Side-chain substitutions in a minibinder against electron transfer flavoprotein subunit beta

The target is electron transfer flavoprotein subunit beta from Nitrospinota, possibly a single domain of it: MKIIVCVKQTLDTAAKVEIKDGSVHAPGAARIMNPYDEFAVEEAKLIKDRHPETEILAISIGPNAEVLKSALAMGADRALHLCDPLFDSLEGLGIAHVLSKAIERESYDLILCGRQAVDWDRAQAGPALAVFLGIPCVSVVTRLEFSEDYKRATATRQIEGGSEILECPLPLLLTCQKGLNLPRLPSLKGIMAAKKKTVEVLTAADLQLASDFSQGFHFASAAELALPPAHESAHMVQGEAADQARELVALLRNKEKVV

The starting design is a minibinder of 91 residues: GMRIELERARIEDGILVLDFTDEDGNPKVVRFDRTKRKRGRAMSYLELFLKNFGEVYEEAERFGFKAPQERLIKTFNKNLKRFVDELERER

Here is the predicted structure of the unmutated complex.
Amino acid sequence: MKIIVCVKQTLDTAAKVEIKDGSVHAPGAARIMNPYDEFAVEEAKLIKDRHPETEILAISIGPNAEVLKSALAMGADRALHLCDPLFDSLEGLGIAHVLSKAIERESYDLILCGRQAVDWDRAQAGPALAVFLGIPCVSVVTRLEFSEDYKRATATRQIEGGSEILECPLPLLLTCQKGLNLPRLPSLKGIMAAKKKTVEVLTAADLQLASDFSQGFHFASAAELALPPAHESAHMVQGEAADQARELVALLRNKEKVV
Amino acid sequence: GMRIELERARIEDGILVLDFTDEDGNPKVVRFDRTKRKRGRAMSYLELFLKNFGEVYEEAERFGFKAPQERLIKTFNKNLKRFVDELERER
């Protein structure tokens, strides 16, 4: 299998914060992997333990690559650092857009992300990434299993009042929840091996992003809304979710007619 | 040539509304209520995608993010055949 793991660095919440020269300073703070991203990296490693030919690509967007060195020490095979000043102010949808541009250049069967980050980044990047890639997303996953041929996944996800079991074909994006696994500490051998692996860096230019691309991904200072005109309905039955999916399929199948 | 394709999406009272135009230029509208679920049945590939699509599109629409809206429409149209094929495999 080919697995992509999206990881994000965050500050250790125990770090002391000071103001120095008009800026925030956190002496002795360790930048650590987002805790939910550790579940994602470990799950990829567990899959590789069962399928040794699995390739694990770790991807991170941000100014620092230290989280990627941690992912390599935990068992990732490659690391891809999306680093550009144009990325520094991005949130959810903008992060997902840049991630998708990098991931479109790769082959993958599975994308693993941590659920919402603790560092206030709006943390919908995983679900948005899935939509930009045109693949389904299963959020808040607590158990992951595969069919014998590894073409389908069965995911158990947390919902209000219980859990839900979903079966989906690959490729698939999952967001990982606490309880999915128990992340291992990197071994000394893993840490030393990771020091020999290179982190590939991609800029906005490398991803063929225009220098002003980010303007479409920030809050507008003036909310300028145009109401769409009312559309005549082609006659739909709004019903249960399965009925709505059948109605869409019926519509789409008419375009497949051969003349 | 594509005979039917998604021209626009919008959110009306929490409902994902998908506006298509058929080969004759007539509008076709699909409404997907993201809050409805069948108990005791797994969601289909298309239902999983549309639920997530609706949430992402709503954020983009609410804040006027035009580039995400345009990309979401393009991605939907690019993947139409795969969505149909996957749903038909199930039933």
């Amino acid at each position: 299998m080919k697995i992509i793991v999206c990881v994000k660095q965050t500050l250790d919440t125990a770090a002391k914060v000071e103001i120095k020269d008009g800026s925030v300073h956190a002496p002795g703070a360790a930048r650590i992997m987002n805790p939910y991203d550790e579940f994602a990296v470990e799950e990829a490693k567990l899959i590789k333990d069962r399928h040794p030919e699995t390739e694990i690509l770790a991807i991170s967007i941000g100014p620092n690559a230290e989280v990627l060195k941690s992912a390599l020490a935990m068992g990732a095979d490659r690391a891809l650092h999306l680093c550009d000043p144009l990325f520094d102010s991005l949130e959810g949808l903008g992060i997902a857009h840049v991630l998708s541009k990098a991931i479109e250049r790769e082959s993958y069967d599975l994308i693993l992300c941590g659920r919402q980050a603790v560092d206030w980044d709006r943390a919908q990047a995983g679900p948005a990434l899935a939509v930009f890639l045109g693949i389904p997303c299963v959020s808040v996953v607590t158990r992951l299993e595969f069919s014998e041929d590894y073409k389908r996944a069965t995911a158990t996800r947390q919902i209000e009042g219980g859990s839900e079991i979903l079966e989906c074909p690959l490729p698939l994006l999952l967001t990982c929840q606490k309880g999915l696994n128990l992340p291992r500490l990197p071994s000394l051998k893993g840490i030393m091996a990771a020091k020999k692996k290179t982190v590939e860096v991609l800029t906005a230019a490398d991803l063929q992003l225009a220098s002003d691309f980010s303007q479409g991904f920030h809050f507008a200072s003036a909310a300028e809304l145009a109401l769409p005109p009312a559309h005549e309905s082609a006659h739909m039955v709004q019903g249960e979710a399965a009925d709505q999916a059948r109605e869409l399929v019926a519509l789409l199948r008419n375009k497949e007619k051969v003349v | 040539g594509m005979r039917i394709e998604l021209e626009r999406a919008r959110i009306e009272d929490g409902i994902l509304v998908l506006d298509f135009t058929d080969e004759d230029g007539n509008p076709k509208v699909v409404r997907f209520d993201r809050t409805k679920r069948k108990r005791g049945r797994a969601m289909s590939y298309l239902e999983l995608f549309l639920k997530n699509f609706g949430e992402v599109y709503e954020e983009a629409e609410r804040f006027g993010f035009k580039a995400p809206q345009e990309r979401l429409i393009k991605t939907f149209n690019k993947n139409l055949k795969r969505f149909v094929d996957e749903l038909e495999r199930e039933r």

The site centres on a largely nonpolar stretch of the target from Pro127 to Pro136, which both binder helices cover. Target Leu93 and Phe217 to Phe219 receive the turn between these helices, while a target helix bearing Ala245, Leu248 and Leu252 meets the binder's strands and parts of both helices. All structures and binding outcomes here are computed, with no measurements behind them. Each variant is made from the best design so far, called the template, and compared with it. Substitutions always refer to the binder.

The first variant is L48F+F49L+A67W+R82S. Binder Leu48 lies against target Pro136 and Cys168, Phe49 against Val131, Gly134 and Ile135, and Ala67 against Gly216, while Arg82 hydrogen-bonds to the Gly134 backbone. Introducing the set brings a large decline in predicted binding. No reliable bound structure emerges, so disrupted packing around the central stretch is only a possible cause.

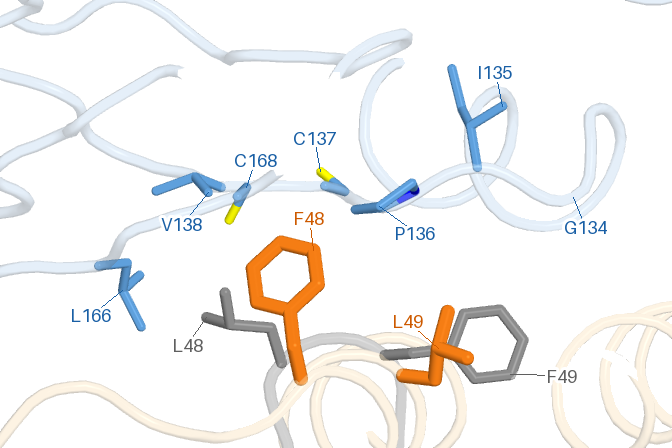
L48F+F49L near target Gly134 to Val138, Leu166 and Cys168, with old side chains gray, new ones orange and target residues blue. Only one of the repeated predictions is pictured each time, with dashes for its possible hydrogen bonds; the text goes by what most predictions agree on, which may be fewer bonds.

In A42S+F63L+L87Y, the original Ala42 grazes target Glu167, Phe63 rests on target Phe219, and Leu87 meets target Ala245 and Val249. The combination likely favors complex formation and becomes the template. Tyr87 keeps the Val249 contact, Ser42 and Leu63 touch the target only lightly, and binder Ala67 gains a backbone hydrogen bond with target Gly216. That bond or the broader aromatic side chain may help, but no substitution is isolated.

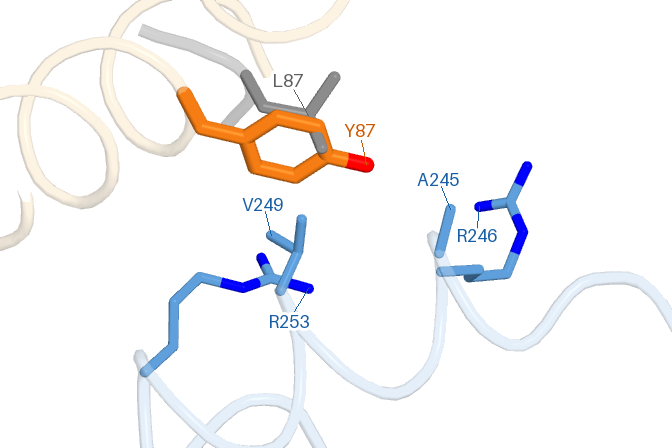
L87Y beside target Ala245, Arg246, Val249 and Arg253.

K51F replaces a first-helix lysine that has no persistent target contact in the template. It leaves the predicted hold on the target tighter and is carried forward. Phe51 rests on target Ala241, and binder Met43 now meets target Leu166. Exchanging an unpaired charge for a nonpolar contact plausibly explains the gain.

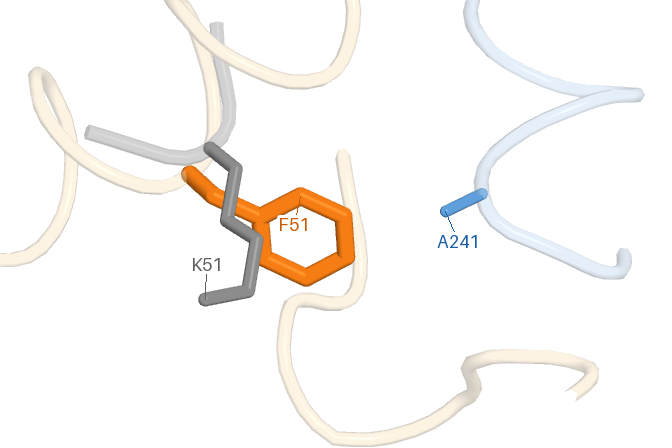
K51F beside target Ala241.

R10E+F32V+E47D+F65W alters Arg10, which brushes target Ala230, and Phe32, which lies on target Ala241. Binder Glu47 contacts target Ala241, Ala242 and Ala245, and Phe65 spans target Phe217 to Phe219. Introducing these substitutions lowers predicted binding. The shorter Val32 and Asp47 hardly reach the target, Trp65 lies on target Leu93 instead, and binder Phe51 loses its contact. Thinner packing in both regions may be responsible.

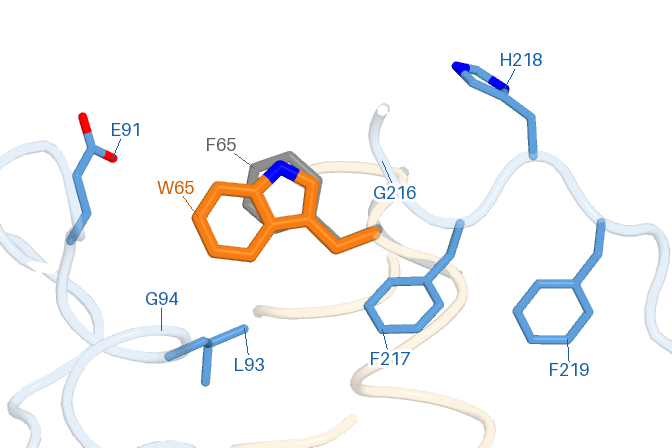
F65W among target Leu93 and Gly216 to Phe219.

In I4L+K28L+P68L+Y87L, binder Ile4 and Lys28 start against target Leu252 and Leu251, Pro68 against Leu93 and Phe217, and Tyr87 against Ala245, Arg246 and Val249. The set is predicted to strongly disfavor complex formation. Of the new leucines, only Leu68 keeps stable contacts, with target Leu93 and Phe132. Lost coverage of the target helix is a likely contributor.

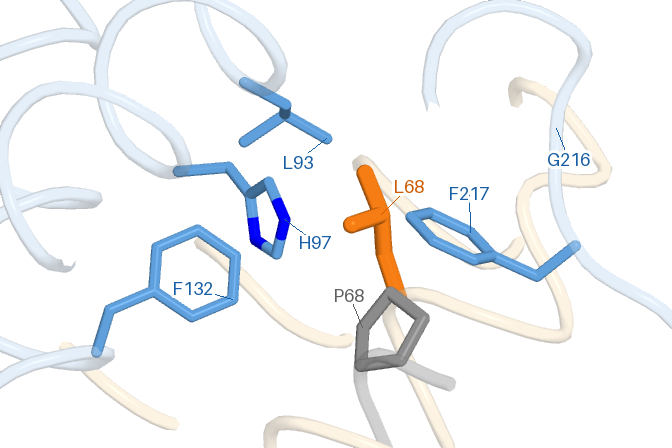
P68L near target Leu93, Phe132 and Phe217.

F32L changes only the strand residue that rests on target Ala241. It leaves the modelled hold looser. Leu32 meets target Gln244 instead, and the bond between binder Ala67 and target Gly216 disappears. Since leucine is also hydrophobic, the size or shape of the ring probably matters.

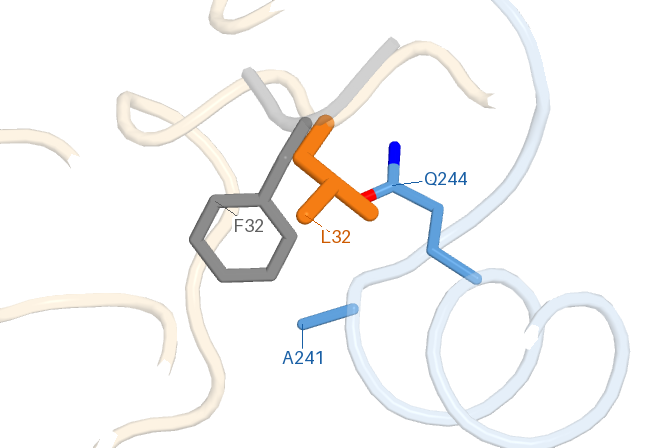
F32L beside target Ala241 and Gln244.

M2R+E59M+A60G+E88K replaces Met2, which lies on target Lys255 and Val258, and Glu88, which forms a salt bridge with target Arg253. Binder Glu59 and Ala60 have little or no contact. Introducing the set gives a decline in computed binding. Met59 reaches target Leu93, but Arg2 disengages, Lys88 places a positive charge beside Arg253, and binder Asp85 loses its own bridge to that arginine. Charge repulsion is a reasonable explanation.

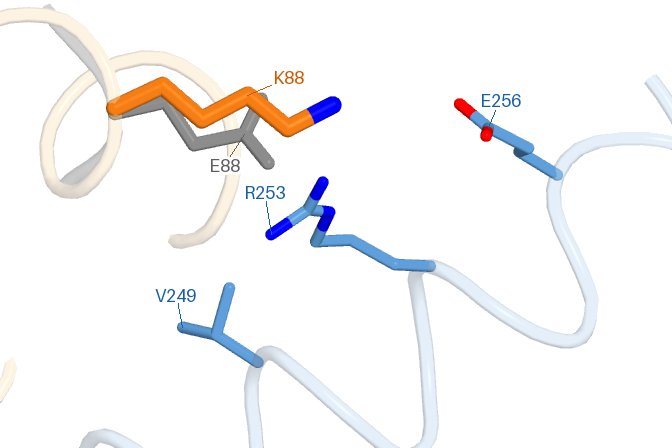
E88K near target Val249, Arg253 and Glu256.

In F32Y+F53L+L72F+N79W, binder Phe32 starts on target Ala241, Phe53 on Val131, and Leu72 on Val131 and Phe132, while Asn79 skims Leu133 and Gly134. The combination is expected to disfavor complex formation greatly. The binder shifts on the target: Trp79 meets target Gly134 and Phe72 keeps the old partners, but Tyr32 moves to target Gln244 and Leu53 nearly loses contact. Redistributed bulk over the central stretch may unseat the helices.

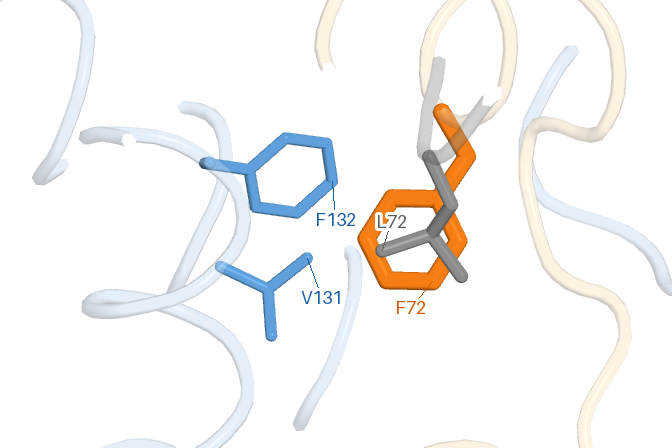
L72F beside target Val131 and Phe132.

K66W+R82L+Y87V replaces Lys66, loosely adjacent to target Gly216 and Glu224, Arg82, bonded to the target's Gly134 backbone, and Tyr87 on the target helix. It leaves the predicted hold looser. Trp66 settles on Gly216, but Leu82 cannot make the side-chain hydrogen bond, and Val87 reaches only target Val249. These losses appear to outweigh the added contact.

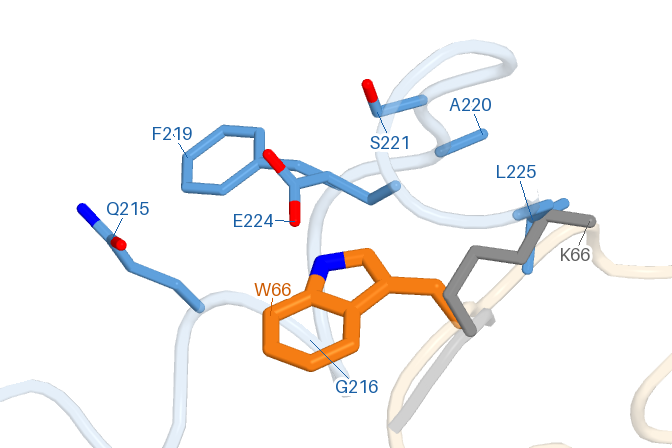
K66W near target Gly216, Phe219 and Glu224.

In R8L+D33Q+R71F, Arg8 initially touches target Pro228 and Asp33 makes a backbone hydrogen bond to target Gln244. Binder Arg71 hydrogen-bonds to target His97, Ser100 and the Phe132 backbone, and pairs with Glu104. Introducing the set weakens predicted binding. Leu8 and Gln33 make no lasting contact, while Phe71 lies against target His97, Phe132 and Phe217. Its packing probably cannot replace the arginine's polar network.

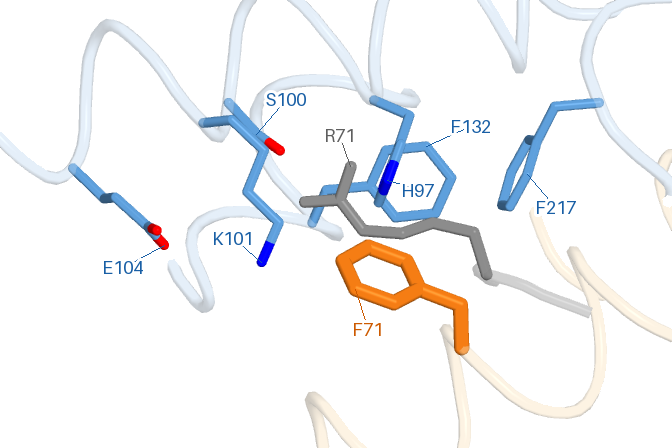
R71F among target His97, Ser100, Glu104 and Phe132.

I4L+D22I+L48K+V56D involves Ile4 on target Leu252, Asp22 near target Lys255, Leu48 on target Pro136 and Cys168, and Val56 on target Pro127, Ala128 and Val131. It likely disfavors complex formation to a large degree. The binder can no longer be placed reliably, perhaps because Lys48 and Asp56 would bury charges against nonpolar surface.

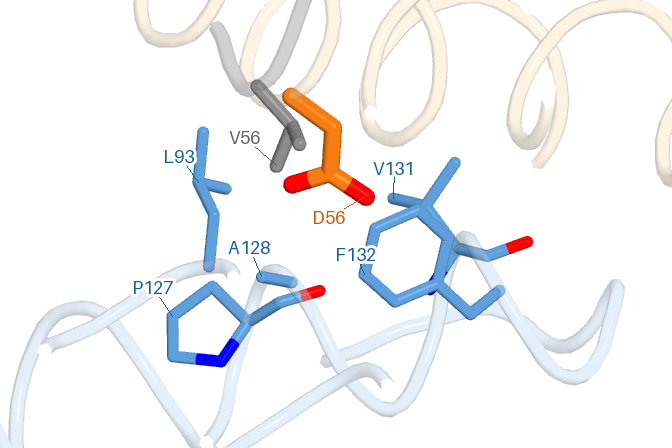
V56D laid onto the template's pose, near target Pro127, Ala128 and Val131.

In K36H+Y45V+K66N, Lys36 shares a backbone hydrogen bond with target Ala241 and Lys66 is peripheral. Binder Tyr45 covers target Pro136, Cys168 and Pro169 and bonds to the Pro171 backbone. The substitutions leave the computed hold far looser, with no dependable bound arrangement. Valine lacks both the ring and the hydroxyl of tyrosine, making Y45V the most plausible cause, though it is not tested alone.

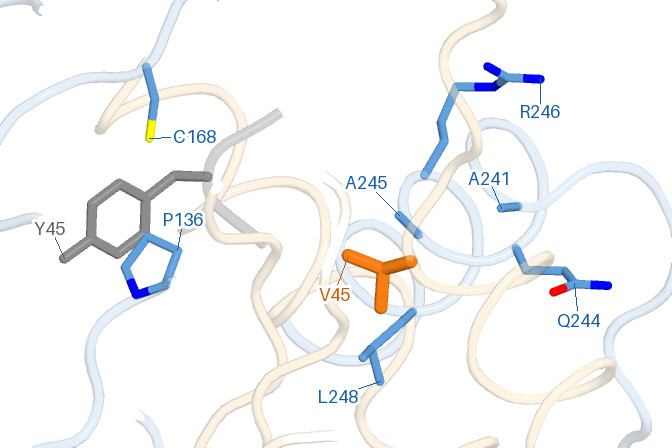
Y45V laid onto the template's pose, near target Pro136, Cys168 and Leu248.

R8Y+V29T+L72A+R82K changes Arg8 on target Pro228, Val29 at the edge of target Ala234 to Met236, Leu72 on target Val131 and Phe132, and Arg82 at target Gly134. Introducing the set improves predicted binding, and it becomes the template. Tyr8 rests on target Pro229, Lys82 preserves the Gly134 bond, and Thr29 and Ala72 make only light contact. Binder Arg41 gains a backbone bond with target Ile165, Thr75 meets Leu133, and Lys81 meets Glu256, although binder Phe32 and Glu47 lose contacts at target Ala241 and Ala242. A smaller residue 72 may let the second helix settle differently, but the effects cannot be separated.

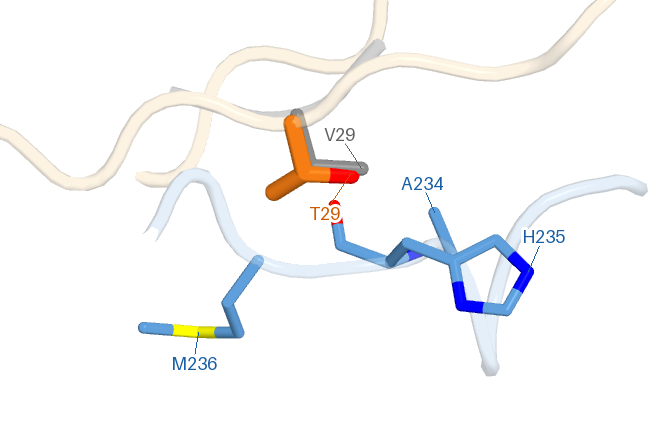
V29T beside target Ala234, His235 and Met236.

G64Y replaces a glycine in the turn between the helices, just within reach of target Ala220 and Leu225. It is predicted to disfavor complex formation severely. No trustworthy structure is available to explain why, but the turn may need glycine's backbone freedom or lack room for a ring.

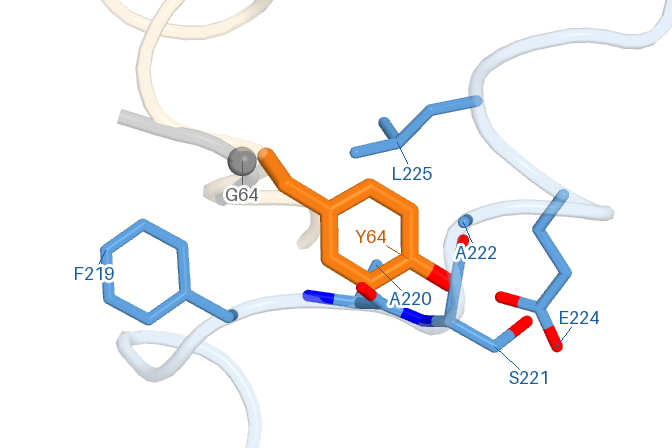
G64Y laid onto the template's pose, near target Phe219, Ala220 and Leu225.

In N52S+F65D+N79R, Asn52 initially bonds to the target's Pro127 backbone and touches Val131 and Cys137. Binder Phe65 covers target Leu93 and Phe217 to Phe219, and Asn79 skims target Leu133 and Gly134. The set leaves the modelled hold looser. Asp65 and Arg79 gain hydrogen bonds to the target backbone at His218 and Gly134, but Ser52 loses its bond and Asp65 gives up Leu93 and Phe219. The new polar contacts apparently fail to compensate.

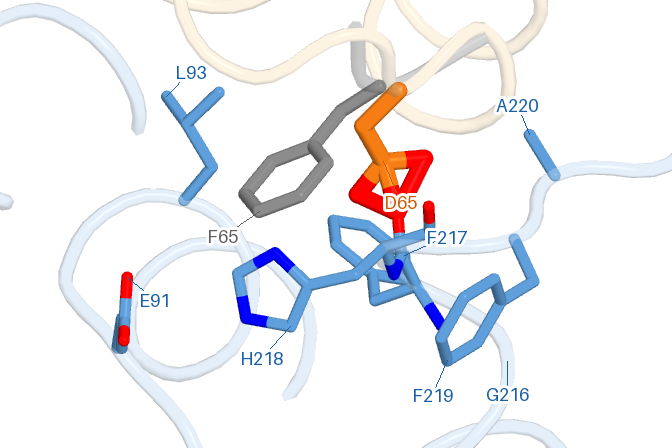
F65D among target Leu93, Phe217, His218 and Phe219.

The best design carries R8Y+V29T+A42S+K51F+F63L+L72A+R82K+L87Y and is predicted to bind far better than the start: GMRIELEYARIEDGILVLDFTDEDGNPKTVRFDRTKRKRGRSMSYLELFLFNFGEVYEEAERLGFKAPQERAIKTFNKNLKKFVDEYERER

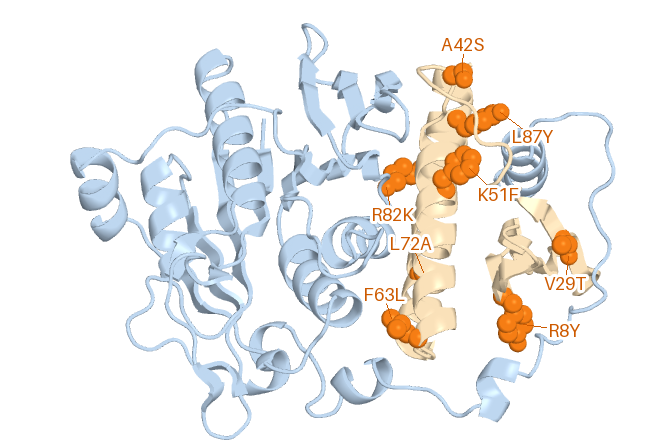
The final complex, with the target pale blue, the binder pale orange and side chains that differ from the start as orange spheres.

The predictions favor a binder that covers the target's central stretch with Tyr45 and nonpolar Leu48, Phe49 and Val56, and sets Phe65 and Pro68 against target Leu93 and Phe217. Binder Ile4, Phe20, Val30, Leu46, Leu80, Val84 and Tyr87 line the target helix. The favored polar residues have specific partners: binder Asn52 and a lysine or arginine at 82 bond to the target backbone, Arg71 engages target His97, Ser100 and Glu104, and Glu88 pairs with target Arg253.

Single substitutions support phenylalanine over lysine at binder position 51, phenylalanine over leucine at 32, and glycine over tyrosine at 64, although none of these is a firm contact in the final model. The other preferences are inferred from contacts and combined substitutions. On that evidence, the predictions favor keeping charge away from binder positions 48 and 56, avoiding a positive residue opposite target Arg253, and neither shrinking the aromatic residues at 45 and 87 nor adding bulk at 72 and 79.